# Substitutions in an antibody Fv modelled against a heavy-metal-associated domain

The target, a heavy-metal-associated domain-containing protein from Pseudomonadota: MQTVTLKVDGMKCGGCAANVEKQLNAENGIGHVSASHTEKSVIVSYDPEVTSLANIIETIEDAGFDVLLIGDYDQLAS

The starting Fv, with its heavy (HC) and light (LC) variable domains: VH: QVQLQESGPGLVKPSETLSLTCTVSGFSVSKYNLHWVRQAPGKGLEWLGVIFYTGEAMYNTPFTSRLTISVDTSKNQFSLKLSSVTAADTAVYYCARESDEALEHWGQGTLVTVSS VL: EIVLTQSPDFQSVTPKEKVTITCRASQSVDDHLHWYQQKPDQSPKLLIKHATTLQSGIPSRFSGSGSGTDFTLTINSLEAEDAATYYCQQNKRARLTFGQGTKLEIK

Predicted complex (target, then binder):
Amino acid sequence: MQTVTLKVDGMKCGGCAANVEKQLNAENGIGHVSASHTEKSVIVSYDPEVTSLANIIETIEDAGFDVLLIGDYDQLAS
Amino acid sequence: QVQLQESGPGLVKPSETLSLTCTVSGFSVSKYNLHWVRQAPGKGLEWLGVIFYTGEAMYNTPFTSRLTISVDTSKNQFSLKLSSVTAADTAVYYCARESDEALEHWGQGTLVTVSS
Amino acid sequence: EIVLTQSPDFQSVTPKEKVTITCRASQSVDDHLHWYQQKPDQSPKLLIKHATTLQSGIPSRFSGSGSGTDFTLTINSLEAEDAATYYCQQNKRARLTFGQGTKLEIK
Repeated sequence: MQTVTLKVDGMKCGGCAANVEKQLNAENGIGHVSASHTEKSVIVSYDPEVTSLANIIETIEDAGFDVLLIGDYDQLAS
Repeated sequence: QVQLQESGPGLVKPSETLSLTCTVSGFSVSKYNLHWVRQAPGKGLEWLGVIFYTGEAMYNTPFTSRLTISVDTSKNQFSLKLSSVTAADTAVYYCARESDEALEHWGQGTLVTVSS
Repeated sequence: EIVLTQSPDFQSVTPKEKVTITCRASQSVDDHLHWYQQKPDQSPKLLIKHATTLQSGIPSRFSGSGSGTDFTLTINSLEAEDAATYYCQQNKRARLTFGQGTKLEIK
């Protein structure tokens, strides 16, 4: 399992976050999912042998939300 | 200083694989989303794909069957392979680093000509 | 796919004039739209992030406006060095798209 944190915009309430969790949990190869509209984030664990980050991003976008291009920030860069 | 530089053969025969490398300095390839963009002569910019900091890639839809983007963290490089090229793939190829949602840092570009 | 359509494709301009370039998105991109300048034989250079935020080192004669589907890049008092091609680009979707470009030439 691999875990990723995605910046996700457009989730206006807890119901939106719950919908994202529902859509992701319906996909094969998904483990833990935690969506937060207040943090504008989705934390998802997945099996890269079964699914992919691209598929996860598409699932969130198809649910109606924006996955902003997120770099792993070098914590020393700022 | 953040820098990116493309390298690879400038001439590729039709039906073969175009292979390019972007060498970076001033940052680690494993910490950023890294993009390939091309520009055919006299034409606009065309986004090809990204490799995410996770090591996984996402491609522009027309290229999903021909394009591979990969990273080599030990050399601090990322690469593009485009298979089964035709004259339509003749372009200047750019690598770019994303910063705060935009493509803030670009390589100088390298022209690849597909010709027999 | 989000299509970005720029207008005009080409404009011949006189120094000191105000120049306006538009970018229209096929669906709302909110403020996830960025502008680039590309001078002949050079790489693109980021001018404006998030529709309106002018980047460091870019002259104040450049400004951006708009949100949703309609965006404008404005050059107040054009200078000869501004002869270039300008592109808008969206990242509302992870698969990025660029506008077709607007070429400015000096008369």

The site combines hydrophobic target residues (L53, I57, L68, I70) with acidic ones (E58, E61, D66). At the start, the binder's CDR-H2 loop covers the helical residues L53 and I57, while CDR-L3 faces the acids. Binder residues carry HC or LC throughout, and unprefixed residues are the target's. Numbering is sequential along each chain and follows no antibody scheme.

Every structure and binding outcome here is a computational prediction, not a measurement. Each variant is compared with the reference, the best design up to that point.

## HC Y32W

Gain, loss or no change from HC Y32W? No change is predicted. The CDR-H1 tyrosine only grazes G71, whereas tryptophan rests against Y73. The larger ring finds an aromatic partner without any evident benefit, so tyrosine stays.

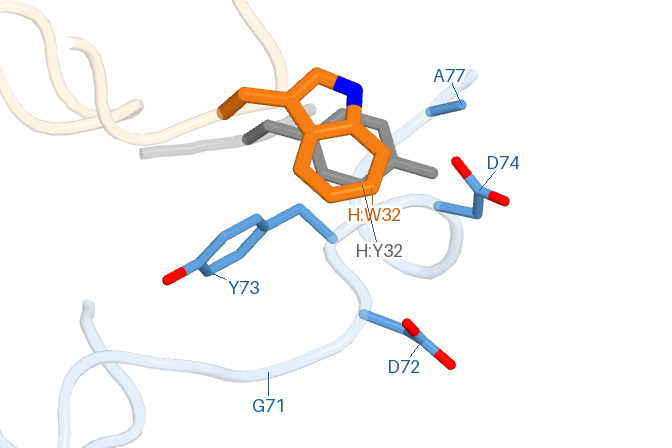
HC Y32W near G71, D72 and Y73, with the old side chain gray, the new one orange and target residues blue. These views use one predicted model apiece and draw its polar contacts as dashes; the text goes by what most predictions agree on, which may be fewer bonds.

## LC K92H

How does LC K92H affect the thermodynamic favourability of binding? It is predicted to go down. This CDR-L3 lysine lies against D66 and forms a salt bridge with it. Histidine keeps the packing but, being mostly neutral, offers a hydrogen bond instead. New contacts elsewhere, HC F52 with L69 and LC H32 with D9, do not make up the difference. Lysine is retained.

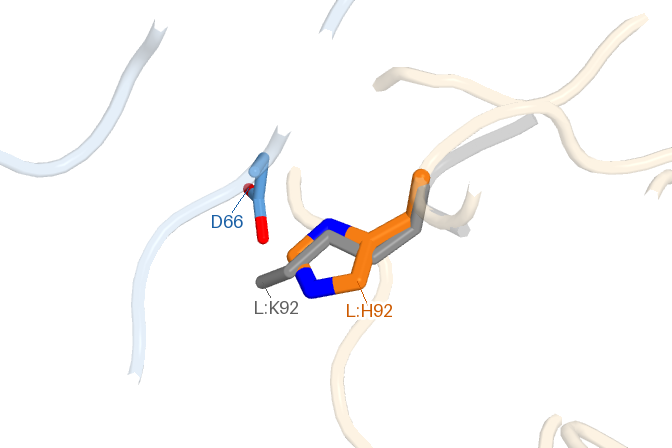
LC K92H beside target D66.

## HC Y32N

Should HC Y32N go into the affinity-maturation round? It is optional; predicted binding seems unaffected. Like tryptophan, asparagine trades a glancing contact with G71 for packing against Y73. HC N33 and HC F52 also pick up contacts with L69. Such different side chains faring alike suggests a tolerant position, and the reference stands.

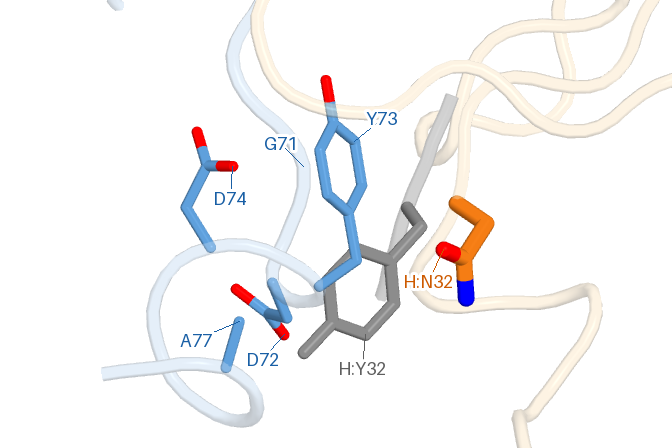
HC Y32N near target G71, D72 and Y73.

## LC H32S

Does LC H32S favour binding or disfavour it? The prediction is that it disfavours it. The CDR-L1 histidine leans on L68, while serine makes no lasting contact with the target. Serine is probably too short to span the gap, and an added contact between HC F52 and L69 does not compensate. Histidine stays.

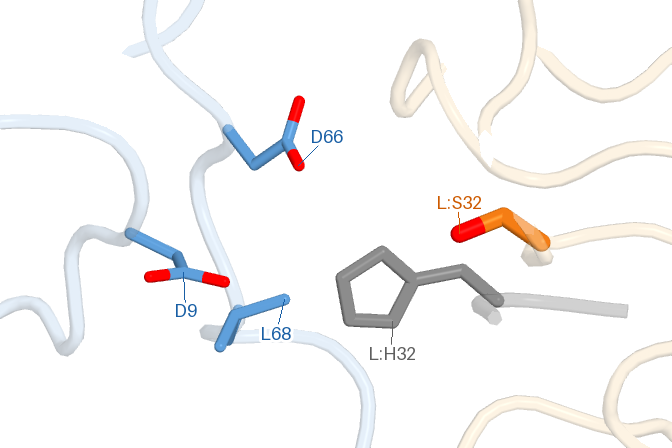
LC H32S with target D9, D66 and L68.

## HC T54S

Does the HC T54S variant bind more tightly or more loosely than the reference? More loosely, as modelled. The CDR-H2 threonine sits against L53, and serine lacks its methyl group. Lost hydrophobic contact is one possible cause, but the variant cannot be placed reliably on the target, so its contacts cannot confirm this. Threonine is kept.

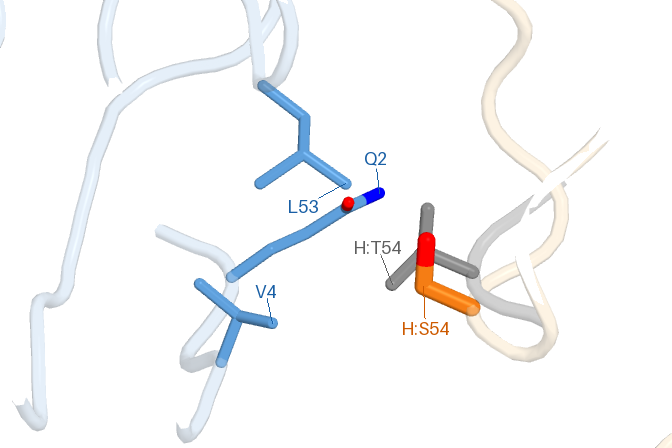
HC T54S with target Q2, V4 and L53.

## LC K92N

Is complex formation favoured or disfavoured by LC K92N? Neither; it is computed to be about the same. Asparagine, like histidine, still touches D66 and replaces the salt bridge with a hydrogen bond. This time, however, LC R93 takes over the bridge, and LC D30 no longer sits near the like-charged D66. That compensation may explain why asparagine is tolerated where histidine is not, even though HC T54 loses touch with L53. The reference is unchanged.

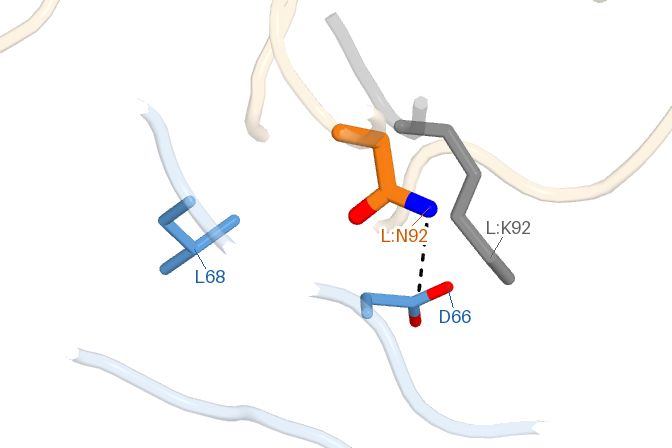
LC K92N beside target D66 and L68.

## LC R95Y

Gain, loss or no change from LC R95Y? A large predicted loss. The CDR-L3 arginine forms a salt bridge with E58 on the target helix, which neutral tyrosine cannot reproduce. The variant yields no trustworthy bound arrangement, so it is only an inference that this charge pair anchors the loop. Arginine stays.

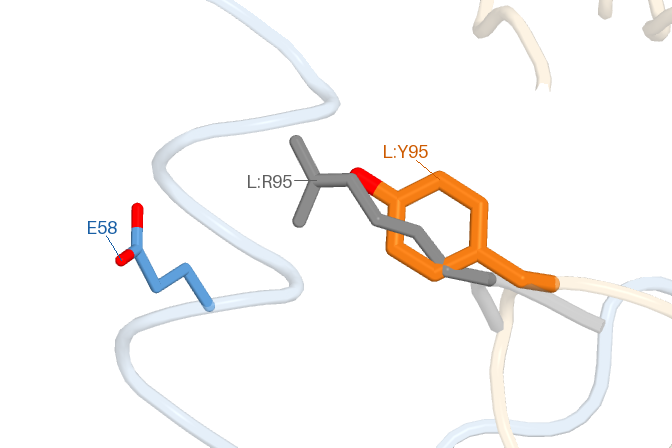
LC R95Y beside target E58.

## LC A94K

What does LC A94K do to the thermodynamic favourability of binding? It goes up in the prediction. In this CDR-L3 position, alanine supplies only a hydrogen bond from its backbone to E61. Lysine keeps that bond, lies along I57 and L69, and hydrogen-bonds to the backbone of V67. Its long hydrocarbon stem and polar tip appear well suited to a hydrophobic patch with accessible backbone.

HC F52 and HC Y53 also gain contact with L69, while HC F52 leaves L53 and HC E56 leaves Y46. This variant becomes the reference.

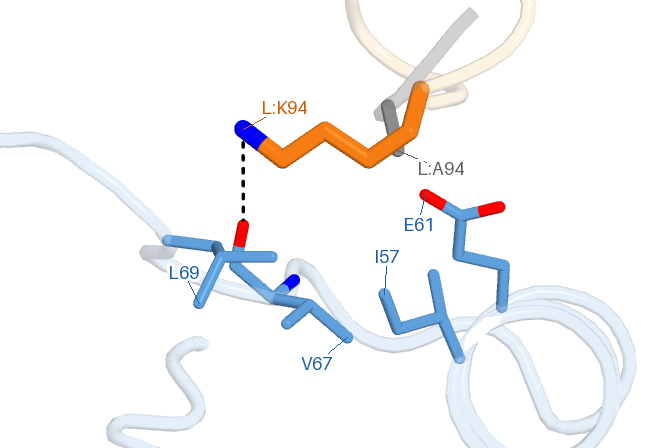
LC A94K among target I57, E61, V67 and L69.

## HC L34M

Does HC L34M belong in the affinity-maturation round? It is optional; modelled binding hardly moves. Neither leucine nor methionine keeps contact with the target from this CDR-H1 position, which fits a neutral exchange of similar hydrophobic side chains. It is not carried forward.

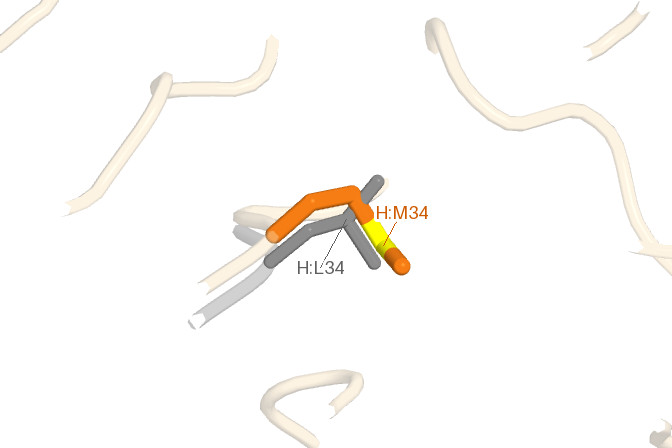
HC L34M, with no target residue near enough to draw.

## LC H32F/K94A

Does LC H32F/K94A favour binding or disfavour it? It is expected to disfavour it. In the current reference, LC H32 hydrogen-bonds to D66; phenylalanine cannot, and rests against D66 and L68 instead. Alanine at LC 94 keeps the backbone bond to E61 but gives up I57, V67 and L69, although HC E56 gains hydrogen bonds to Y46 and the L53 backbone.

Undoing the helpful lysine plausibly accounts for the decline, and the effect of phenylalanine alone is unknown. Neither substitution is kept.

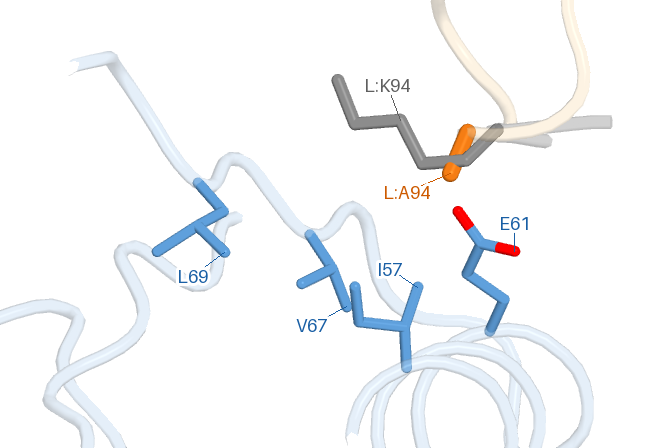
LC K94A among target I57, E61, V67 and L69.

## LC D31N

Does the LC D31N variant hold the target more tightly or more loosely? Neither; it is predicted to bind about as well. Neither aspartate nor asparagine engages the target from this CDR-L1 position, so the removed charge is probably too distant to matter. LC K94 slips off L69 at no apparent cost. The reference stands.

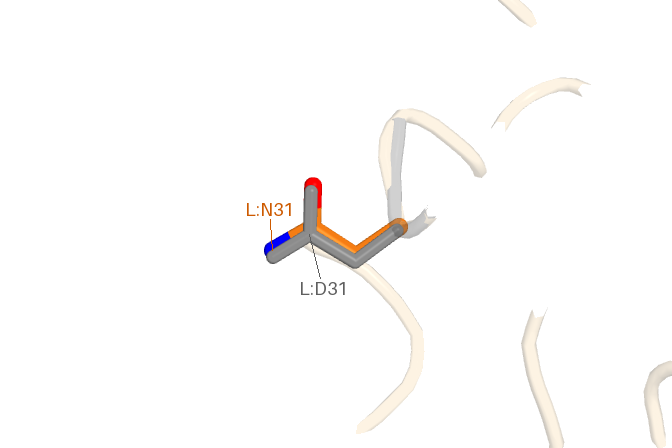
LC D31N, with no target residue close enough to show.

## LC H32K

Is complex formation favoured or disfavoured by LC H32K? Favoured, according to the prediction. Histidine's hydrogen bond to D66 gives way to a lysine that only brushes that residue, so direct contacts do not explain the gain. A long, positively charged side chain may be attracted to this acidic surface without a fixed partner, which serine could not offer. LC K32 joins LC K94 in the new reference.

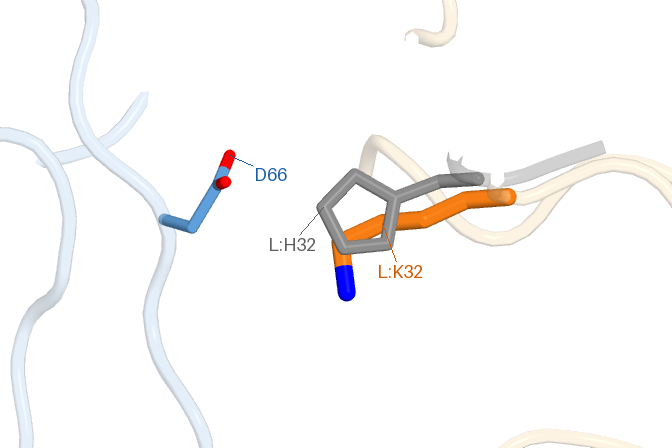
LC H32K beside target D66.

## HC E101R/LC D31S

Gain, loss or no change from HC E101R/LC D31S? A computed loss. The CDR-H3 glutamate lies against I70, whereas arginine forms a salt bridge with D66. LC 31 stays clear of the target before and after. LC K32 also pairs with D66 and LC D30 is no longer close to it, but LC K92 loses its own bridge there.

Positive side chains may be competing for the same acid, though the two substitutions cannot be judged separately. Both are dropped.

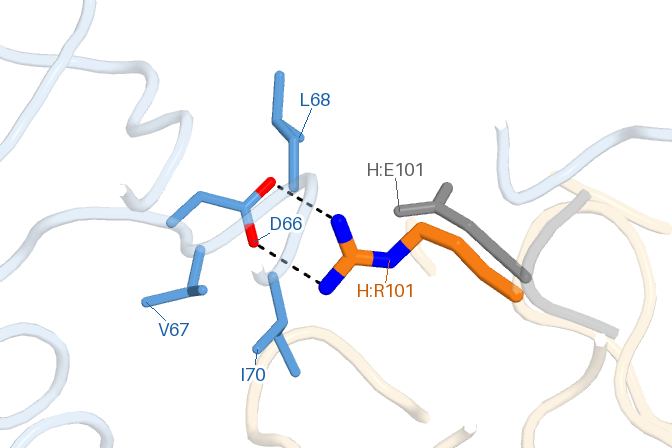
HC E101R with target D66, V67, L68 and I70.

## HC E98L/LC N91T

How is the thermodynamic favourability of binding affected by HC E98L/LC N91T? It is predicted to rise sharply. In CDR-H3, a glutamate that scarcely reaches L69 becomes a leucine resting against D72. In CDR-L3, neither residue at LC 91 has a stable target contact. HC K31 and HC Y32 gain hydrogen bonds with Q75, while HC N33, HC Y53 and HC M58 lose contacts with L69, G71 and I57, respectively.

Removing a negative charge may let the heavy chain settle against the acidic stretch around D72 and D74. Threonine could also help indirectly by shaping its loop, so the credit belongs to the pair. Both enter the reference.

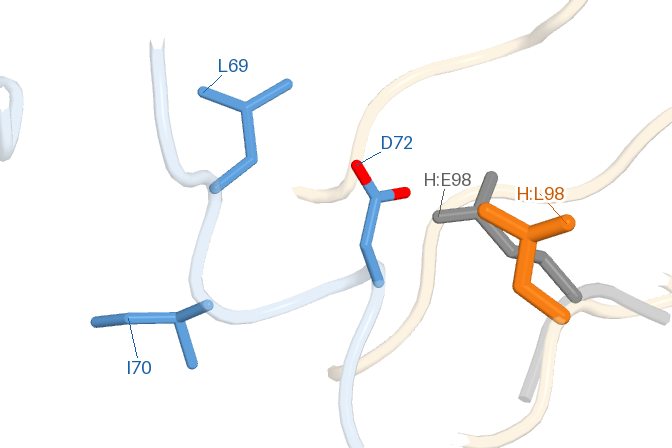
HC E98L with target L69, I70 and D72.

## HC E101D

Should HC E101D go into the affinity-maturation round? It is optional; computed binding seems unaffected. HC E101 now makes a backbone-to-backbone hydrogen bond with D72, and both touches and hydrogen-bonds to Y73. The shorter aspartate keeps the backbone bond and the packing but loses the bond to Y73. The CDR-H1 contacts with Q75 also go, while HC N33 gains a bond to the I70 backbone. The lost contacts therefore look replaceable. Glutamate stays.

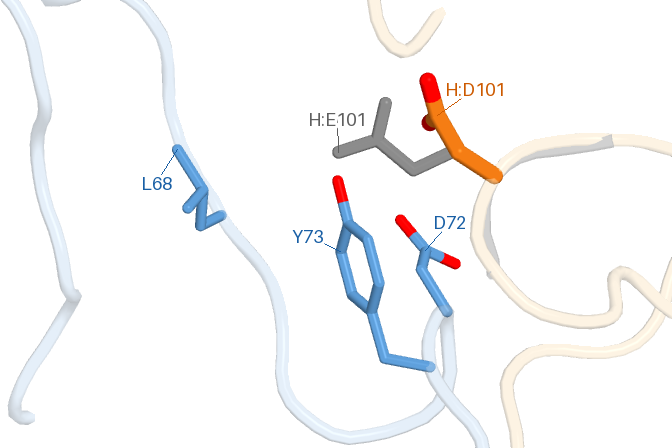
HC E101D with target L68, D72 and Y73.

## HC N33D

Does HC N33D favour binding or disfavour it? It strongly disfavours it in the model. The CDR-H1 asparagine nestles against G71, pairs with it backbone to backbone, and hydrogen-bonds to D72. Aspartate has nearly the same shape but loses these contacts and places a negative charge beside D72.

Turning a hydrogen-bond donor into a repelling group probably dislodges this stretch, since the hydrogen bonds to Q75 and the salt bridge from HC R97 to D74 vanish too. Asparagine is retained.

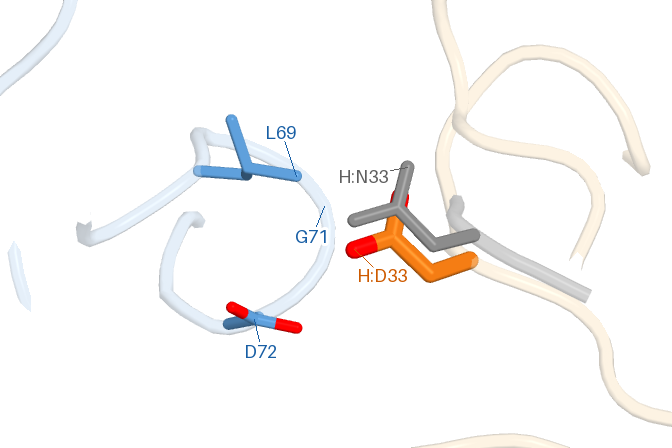
HC N33D with target L69, G71 and D72.

## HC E56L

Does the HC E56L variant bind more tightly or more loosely than the reference? It is predicted to bind more loosely. The CDR-H2 glutamate lies against Y46 and L53, hydrogen-bonding to Y46 and to the L53 backbone. Leucine keeps only the packing against L53. Nearby, HC F52 loses L53 and I57, and HC T54 loses L53. The carboxylate's hydrogen bonds may hold the loop over this hydrophobic patch, so glutamate appears the better fit, and it stays.

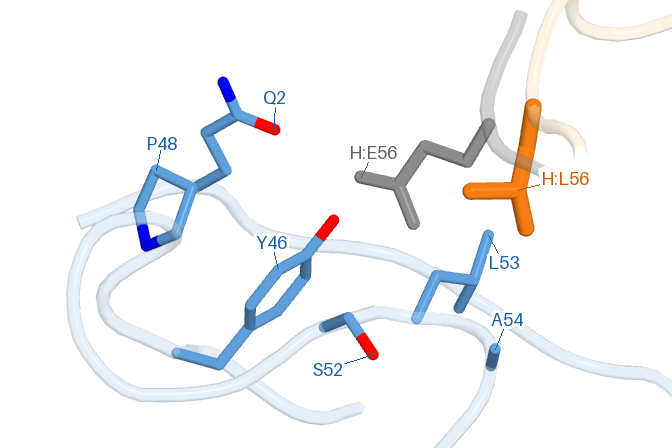
HC E56L with target Y46, S52, L53 and A54.

## The resulting design and what the target wants

The best design overall carries HC E98L and LC H32K/N91T/A94K, and is predicted to bind far better than the starting Fv, with a confidently modelled interface.

Its sequence: VH: QVQLQESGPGLVKPSETLSLTCTVSGFSVSKYNLHWVRQAPGKGLEWLGVIFYTGEAMYNTPFTSRLTISVDTSKNQFSLKLSSVTAADTAVYYCARLSDEALEHWGQGTLVTVSS VL: EIVLTQSPDFQSVTPKEKVTITCRASQSVDDKLHWYQQKPDQSPKLLIKHATTLQSGIPSRFSGSGSGTDFTLTINSLEAEDAATYYCQQTKRKRLTFGQGTKLEIK

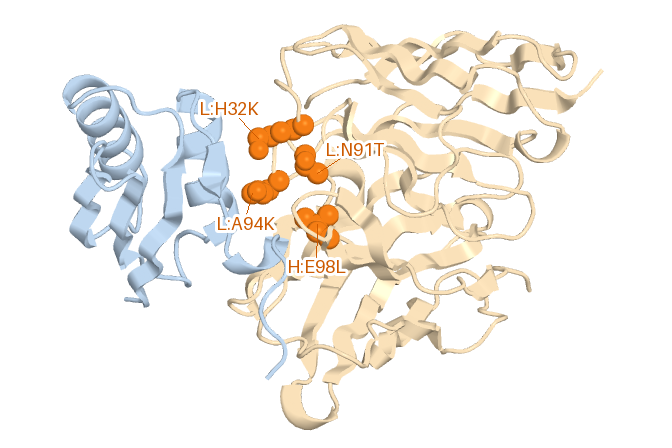
The whole final complex, with the target pale blue, the binder pale orange and side chains that differ from the start as orange spheres.

The predictions favour a light chain that meets the target's acids with long, positive side chains. These include arginine at LC 95 for E58, lysine at LC 32 near D66, and lysine at LC 94, which in the final complex lies along I57, V67 and L69 and forms a salt bridge with D72. LC R93 pairs with E61 and D62, though no variant tests it. LC 92 accepts lysine or asparagine against D66.

On the heavy chain, they favour threonine at HC 54 and a hydrogen-bonding glutamate at HC 56, beside HC F52 on the hydrophobic patch around L53. Along G71 to Q75, they favour a neutral amide at HC 33, and leucine at HC 98 together with threonine at LC 91. The CDR-H3 backbone pairs with D72 there, and HC R97 meets D74.

The substitutions to avoid, by these predictions, are an acid at HC 33, tyrosine at LC 95, histidine at LC 92, serine at LC 32 or HC 54, and leucine at HC 56. Positive charge also seems to need the right position, since HC E101R/LC D31S weakens modelled binding even against this acidic target.